# Side-chain swaps in a nanobody against an IS110-like transposase domain

The surface this nanobody covers is a mostly helical patch, rich in basic and polar side chains, with adjoining loops at its edges. It belongs to a transposase IS110-like N-terminal domain-containing protein from Bacillales. All structures and binding outcomes here are computed predictions, with no affinity measurement behind them.

Target sequence: MKFKAQDKQNQLIEKITPQHLVVGIDIAQLIHVARAVNFRGIVVGNPLSFSNDEEGFRILLRWIQSLQSTHNLDFAIIGMEPTGHYWLSVSKWLSEKQFEVVLC

Starting nanobody (VHH): QVQLVESGGGLVQPRGSLRLSCAASGFISSIDFMSWYRQAPGKEREMVSTIDSKTDVTNYSDSVKGRFTISRDNAKNTVYLHMNSLKPEDTAVYYCNAVGGRVNPWGQGTQVTVSS

The predicted pose of the binder on its target:
């Protein structure tokens, strides 16, 4: 299972295209910060601070969709570091929304 | 999978009113937000209004605040955009968008033309 999980993450990274929004989330206890770049690493939009609860996660969802719609980016991939326990709720929530989540 | 059908666009005089409708069908329980966007010729697509389908919290772009109202009818799975005090600058194709995760479908669009 560990090898299969790593293989899936490698496949997702290899599929980042010019049509991808790449979102990085800085995980914290109470407030997370999201930043987005395109496939070349050029900043897209402004950073978002959002609370570590469902209200904050819904704000994140809207922010991602707004950036995708404004910049005509058809796909999104979300990365975060799995340190501590504070990433678990946002990661689970995003996965239930069928986002591609990569743990770095 | 969610499908969206817009209606209600047309030609209207300045300071007139229109009501746009966006009917949703399919797996509608997956929808978290319904949004209206618009695109005028030669311009980028821009957000007009959003409504949170779970909390009914609304948001508007500055250009339409006080003139447009978004609402929804749960029984019909329909979202409306009530447009008042229309200006020539509001001329655009209006698109409905359903937001619920990775895949967020769009309607085909409905033309609104505000004549001078």
């Amino acid at each position: 299972m560990k090898f299969k999980a790593q293989d899936k993450q490698n496949q997702l990274i290899e599929k980042i295209t010019p049509q991808h929004l790449v979102v990085g989330i800085d995980i914290a206890q109470l407030i997370h910060v999201a930043r987005a770049v395109n496939f070349r690493g050029i900043v897209v939009g402004n950073p978002l601070s959002f609370s570590n609860d469902e209200e904050g996660f819904r704000i994140l969802l809207r922010w991602i969709q707004s950036l995708q719609s404004t910049h005509n980016l058809d796909f999104a991939i979300i990365g975060m570091e799995p340190t501590g326990h504070y990433w678990l709720s946002v990661s689970k929530w995003l996965s239930e929304k069928q986002f591609e989540v990569v743990l770095c | 999978q969610v499908q969206l059908v817009e209606s209600g666009g047309g030609l209207v005089q300045p300071r007139g009113s229109l009501r746009l409708s966006c009917a949703a069908s399919g797996f509608i329980s997956s929808i978290d937000f319904m949004s209206w966007y618009r695109q005028a010729p030669g311009k980028e697509r821009e957000m007009v209004s959003t409504i949170d389908s779970k909390t009914d919290v609304t948001n508007y772009s500055d250009s339409v605040k006080g003139r447009f109202t978004i609402s929804r009818d749960n029984a019909k799975n329909t979202v409306y955009l009530h447009m008042n005090s229309l200006k020539p600058e509001d001329t655009a194709v209006y698109y409905c968008n359903a937001v619920g995760g990775r895949v967020n479908p769009w309607g085909q669009g409905t033309q609104v033309t505000v004549s001078s």

Residues are numbered sequentially along each chain, without an antibody numbering scheme. On the target, R58, L61, R62, Q65, Q68, S69 and K97 lie in helices, and N72, Q98 and F99 in loops. Every swap is in the binder. Each mutant is made from and compared with the working design, the best one up to that point.

## CDR2 and the binder's central face

The K54R mutant, altered in CDR2, is expected to be a stronger binder than the start. The original lysine rests against target R58, close to the like charges of both R58 and target K97. Arginine keeps the contact with R58, despite their shared charge, and adds a salt bridge to target E54, which plausibly accounts for the gain. K54R enters the working design.

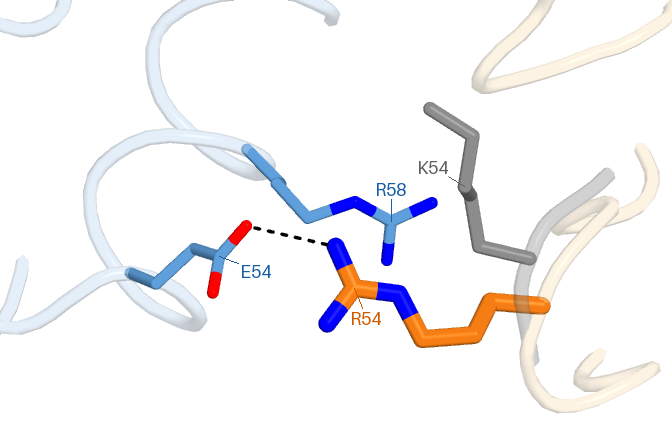
K54R near target E54 and R58, with the old side chain gray, the new one orange and target residues blue, as in all close-ups. Each close-up shows one of several predicted models, with close polar atoms joined by dashes; the text goes by what most predictions agree on, which may be fewer bonds.

Swapping S35L in CDR1 together with V99A in CDR3 is expected to give a much weaker binder. Binder S35 has no persistent contact, whereas binder V99 lies against target L61 and Q65. The mutant cannot be placed reliably on the target. Alanine would cover less of the hydrophobic L61, but this pair alone cannot show which swap is responsible, and both are dropped.

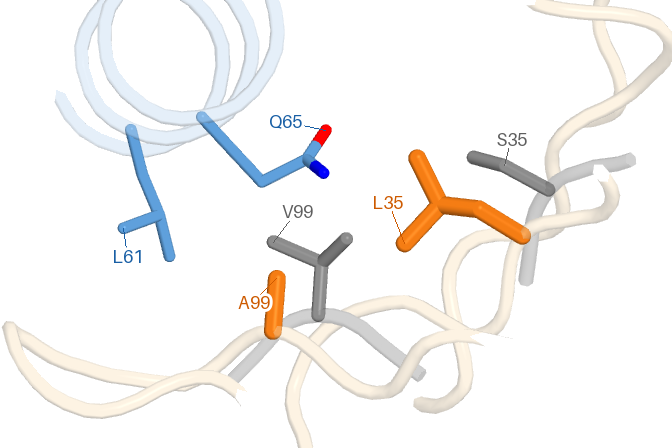
V99A and S35L, with target L61 and Q65.

With G101E in CDR3, the expectation is a far weaker binder. The glycine only grazes target L61, K97 and F99, and no dependable binding geometry emerges with glutamate. A charged side chain may fit poorly beside the two hydrophobic residues, or the loop may need the backbone freedom of glycine.

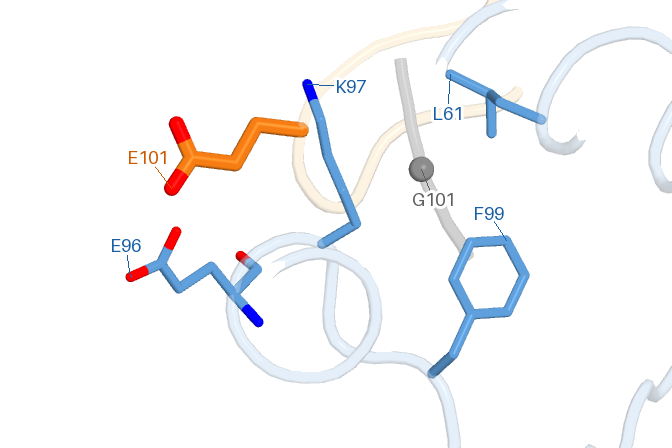
G101E laid onto the earlier design's pose, with target L61, E96, K97 and F99.

The CDR3 double mutant V99G/R102D is also expected to be a much weaker binder. Glycine removes the side chain that meets target L61 and Q65. Aspartate replaces an arginine that leans on target Q98 and forms a backbone-to-backbone hydrogen bond with target K97. The mutant's placement is uncertain, and either swap could have unsettled the loop.

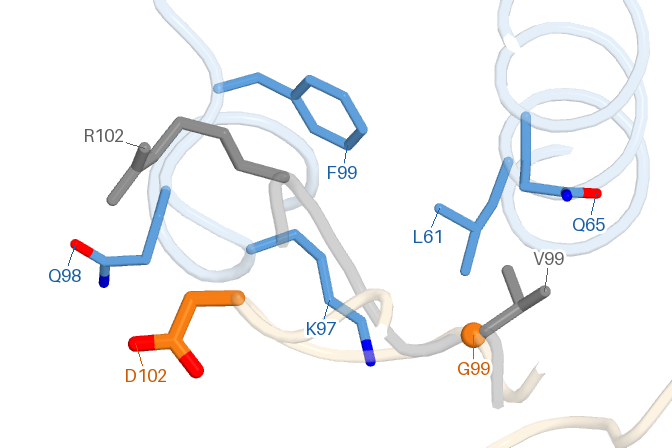
R102D and V99G laid onto the earlier design's pose, with target L61, Q65, K97, Q98 and F99.

Reversing a CDR2 charge with R54E is expected to make a far weaker binder. Glutamate might seem a good partner for target R58, but it gives up the salt bridge to target E54 and could repel that residue instead. No credible complex is modelled. Since lysine and arginine are both accommodated, the position appears to prefer a long, positive side chain.

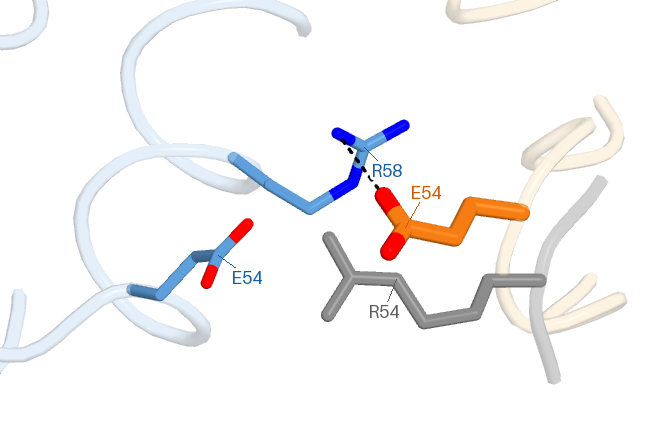
R54E, with target E54 and R58.

## The acidic pair and the base of CDR3

D32G in CDR1 combined with D52W in CDR2 gives what is expected to be a much weaker binder. Binder D32 forms salt bridges with target R58 and K97, makes a backbone hydrogen bond to R58 and touches L61. Binder D52 supplies a second salt bridge to R58. Removing both carboxylates leaves no well-defined complex, probably because this basic patch loses its counter-charges, although the bulk of tryptophan may also matter.

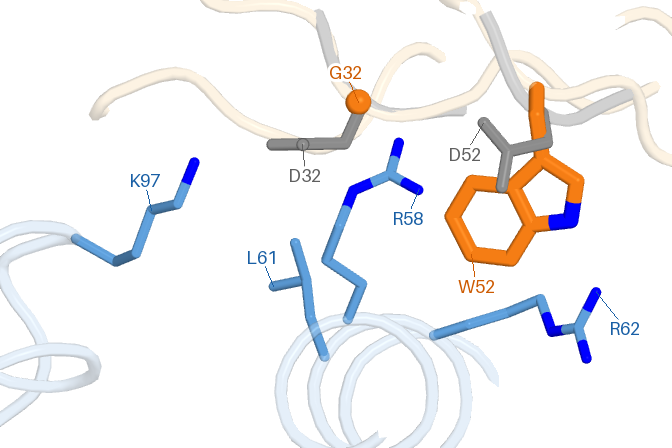
D52W and D32G laid onto the earlier design's pose, with target R58, L61, R62 and K97.

At the base of CDR3, N97R is expected to yield a weaker binder. The asparagine hydrogen-bonds to target Q65, while the longer arginine bonds to target S69 instead. Binder N104 also loses its contact with Q65. The new bond apparently does not make up for leaving Q65, so the swap is set aside.

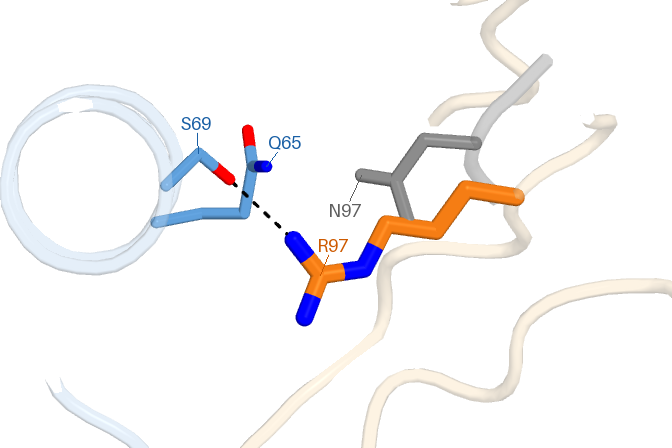
N97R, with target Q65 and S69.

N97M is expected to be about as strong a binder as the working design. Methionine trades the hydrogen bond to target Q65 for a packing contact with the same residue. Binder G100 gains a backbone hydrogen bond to target K97, and binder R102 meets target F99, while binder N104 and W106 lose their contacts with Q65 and S69, respectively. These changes seem to cancel, suggesting that staying in touch with Q65 matters more than the kind of contact. The working design keeps its asparagine.

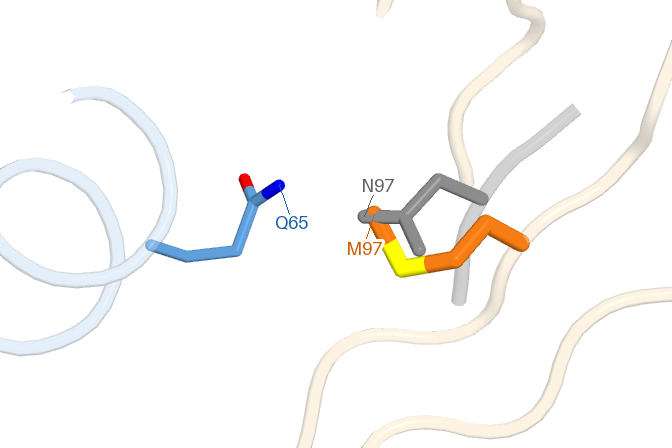
N97M, with target Q65.

A far weaker binder is expected from D52Y with S53Q, both in CDR2. Binder S53 has no lasting contact to lose, but tyrosine removes the salt bridge between binder D52 and target R58. The mutant has no trustworthy docked arrangement. Losing D52 is the feature it shares with D32G/D52W, which implicates the aspartate without isolating it.

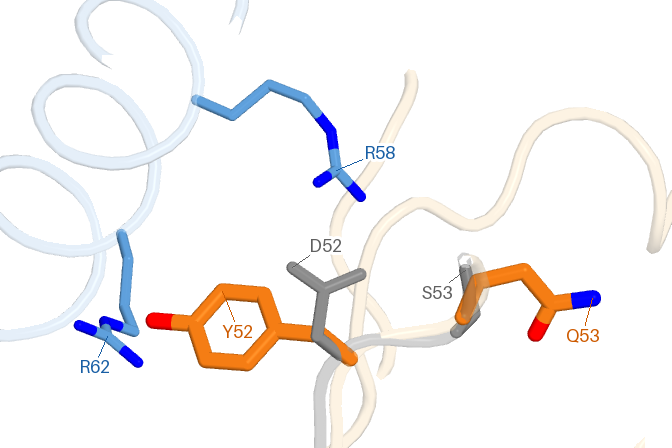
D52Y and S53Q laid onto the earlier design's pose, with target R58 and R62.

## Around target R62

On its own, S35L in CDR1 is expected to be a stronger binder. Where serine makes no regular contact, leucine reaches target R62, whose long aliphatic stem can offer a surface to a nonpolar group. Binder R102 also gains contact with target F99, and binder N104 loses Q65. S35L joins K54R in the working design. The result points to V99A as the likely liability in the earlier pairing.

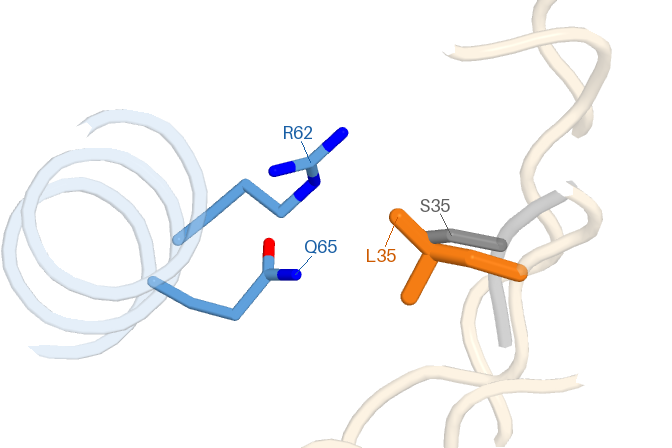
S35L, with target R62 and Q65.

Adding T50Q in CDR2 and G100S in CDR3 is expected to produce a stronger binder again. Threonine scarcely reaches target R62, whereas the longer glutamine lies against it and forms a hydrogen bond. Binder residue 100 only brushes target L61 and K97, as either glycine or serine. Elsewhere, binder R54 loses its salt bridge to target E54 and sits near the like charge of K97, and binder R102 loses target F99. The R62 contacts make T50Q the more plausible contributor, but neither swap is tested alone. Both are carried forward.

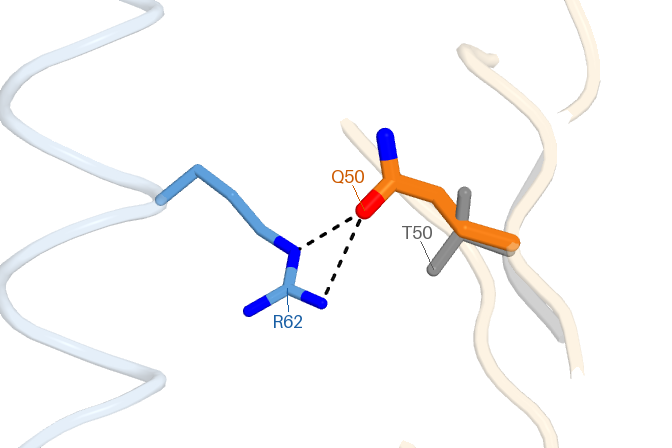
T50Q, with target R62.

The conservative CDR1 swap F33Y is expected to give a much weaker binder. The phenylalanine ring lies against target R58 and R62, and with tyrosine the nanobody finds no convincing position. The only addition is a hydroxyl, which may lack room or a hydrogen-bonding partner there, though the contacts do not establish the cause.

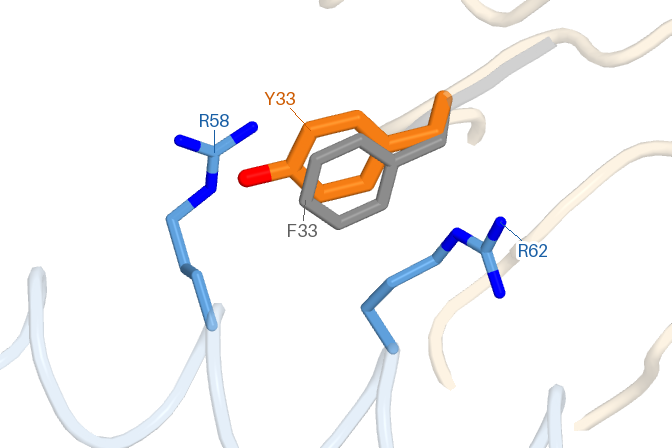
F33Y laid onto the earlier design's pose, with target R58 and R62.

## The CDR3 loop and its neighbours

S100T with G101R, both in CDR3, is expected to be a far weaker binder. The original residues make only glancing contact with target L61 and K97, and G101 also with target F99. Both swaps add bulk, and the modelled complex becomes unreliable. The earlier G101E result casts suspicion on the loss of glycine, but threonine is not cleared.

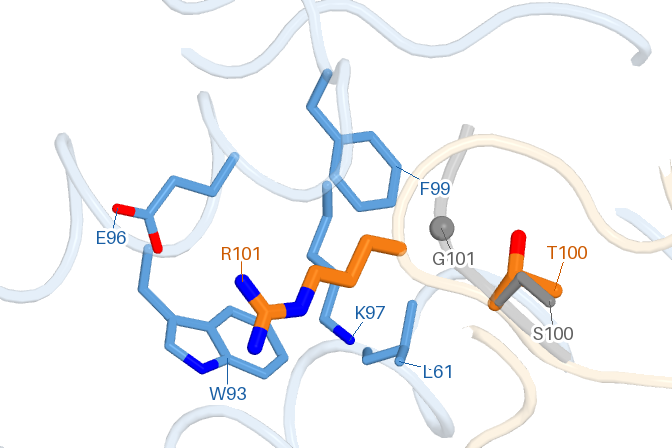
G101R and S100T laid onto the earlier design's pose, with target L61, W93, E96, K97 and F99.

For G101D alone, a much weaker binder is likewise expected. Aspartate is shorter than glutamate and could in principle pair with target K97, yet the glycine's light contacts with L61, K97 and F99 give way to no dependable interface. Shortening the acidic side chain does not appear to help.

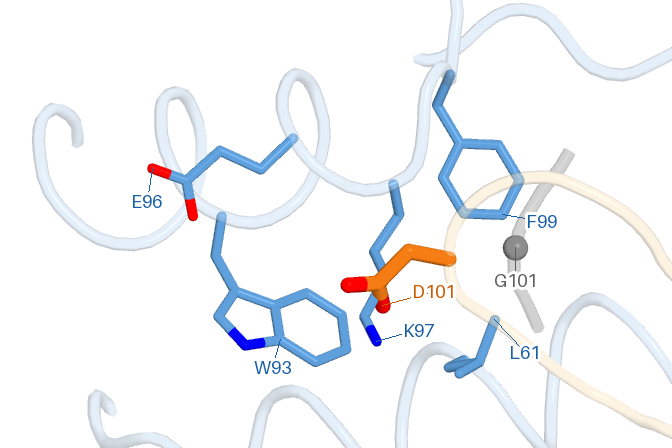
G101D laid onto the earlier design's pose, with target L61, W93, E96, K97 and F99.

Combining F33L in CDR1 with R102Y in CDR3 is expected to leave a far weaker binder. Leucine takes away the flat ring that meets target R58 and R62, and tyrosine replaces the arginine beside target K97 and Q98. No binding mode is modelled with confidence. Because separate parts of the interface change together, their effects cannot be told apart.

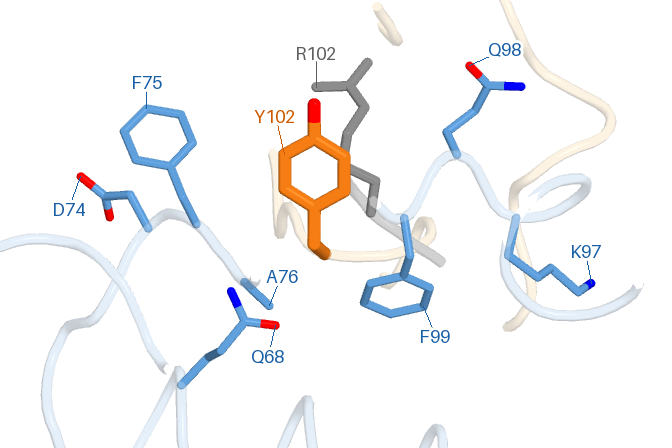
R102Y, with target Q68, D74, F75, A76, K97, Q98 and F99.

The G101S mutant is expected to be a much weaker binder too. Serine is small and uncharged, but it also leaves the nanobody without a reliable placement. Charge therefore cannot explain every result at this position. Glycine's slight contacts with target L61, K97 and F99 probably understate its role in allowing a close approach or a particular backbone turn.

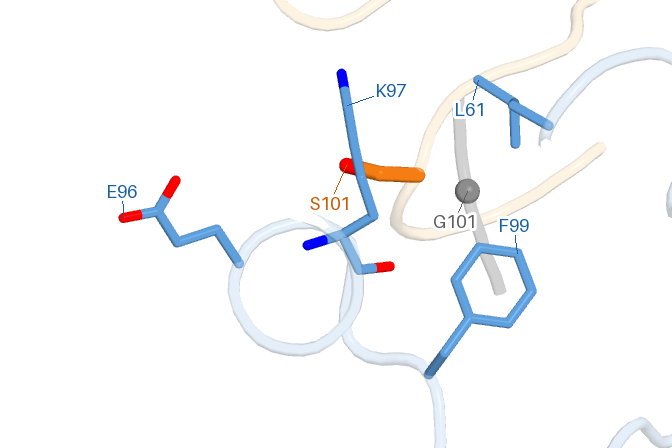
G101S laid onto the earlier design's pose, with target L61, E96, K97 and F99.

Q50T in CDR2 together with R102D in CDR3 is expected to make a far weaker binder. The reversion gives up glutamine's hydrogen bond and packing with target R62, and aspartate removes the arginine side chain beside target Q98. The complex is no longer well defined. Earlier designs accommodate T50, so R102D is the likelier cause, though it is never tested alone. The backbone bond to target K97 does not itself require arginine, but it may depend on the loop shape that arginine supports.

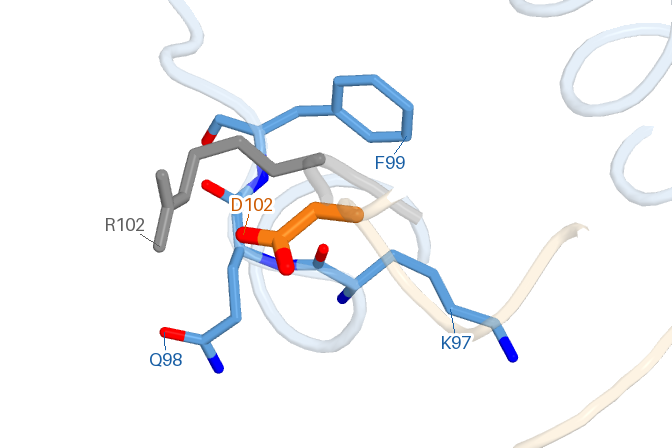
R102D laid onto the earlier design's pose, with target K97, Q98 and F99.

## The assembled interface

The best design carries S35L, T50Q, K54R and G100S. It is expected to be a much stronger binder than the start, and its interface is modelled with confidence.

Final nanobody: QVQLVESGGGLVQPRGSLRLSCAASGFISSIDFMLWYRQAPGKEREMVSQIDSRTDVTNYSDSVKGRFTISRDNAKNTVYLHMNSLKPEDTAVYYCNAVSGRVNPWGQGTQVTVSS

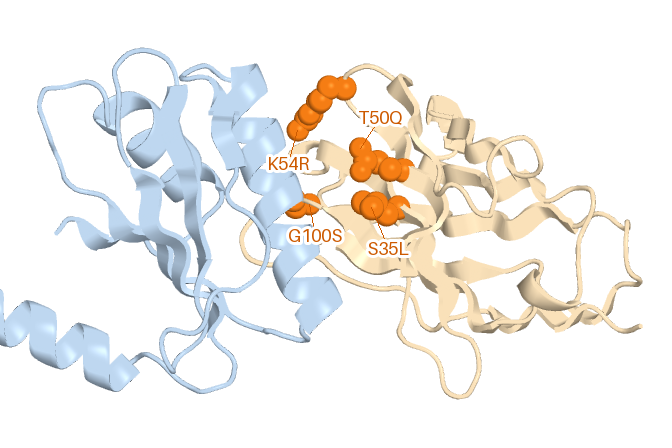
The whole final complex, with the target pale blue, the binder pale orange and the side chains that differ from the start as orange spheres.

The predictions favor a binder that surrounds the target's two helical arginines. Target R58 takes salt bridges from binder D32 and D52, with D32 also pairing with target K97, while binder F33 lies against both R58 and R62. Around R62, nonpolar L35 and a long, hydrogen-bonding Q50 add contact, although Q50 is introduced only together with S100. Arginine is preferred at binder position 54, even though the final model lacks its salt bridge to target E54.

Further along the helix, the models favor a hydrophobic valine at binder position 99 against target L61 and Q65, and asparagine or methionine at binder position 97 to meet Q65. They also support keeping glycine at 101 and, less directly, R102 beside target K97 and Q98. The binder's framework completes the interface through contacts that no swap tests: Y37 hydrogen-bonds to target Q65 and S69, R45 bonds to N72 and the backbone of S69, and W106 rests against S69.

In the binder, the predictions argue against tyrosine at 33, glutamate at 54, arginine at 97 and every replacement tried at 101. On the evidence of paired swaps, they also discourage removing the acidic pair, shrinking V99 or replacing R102.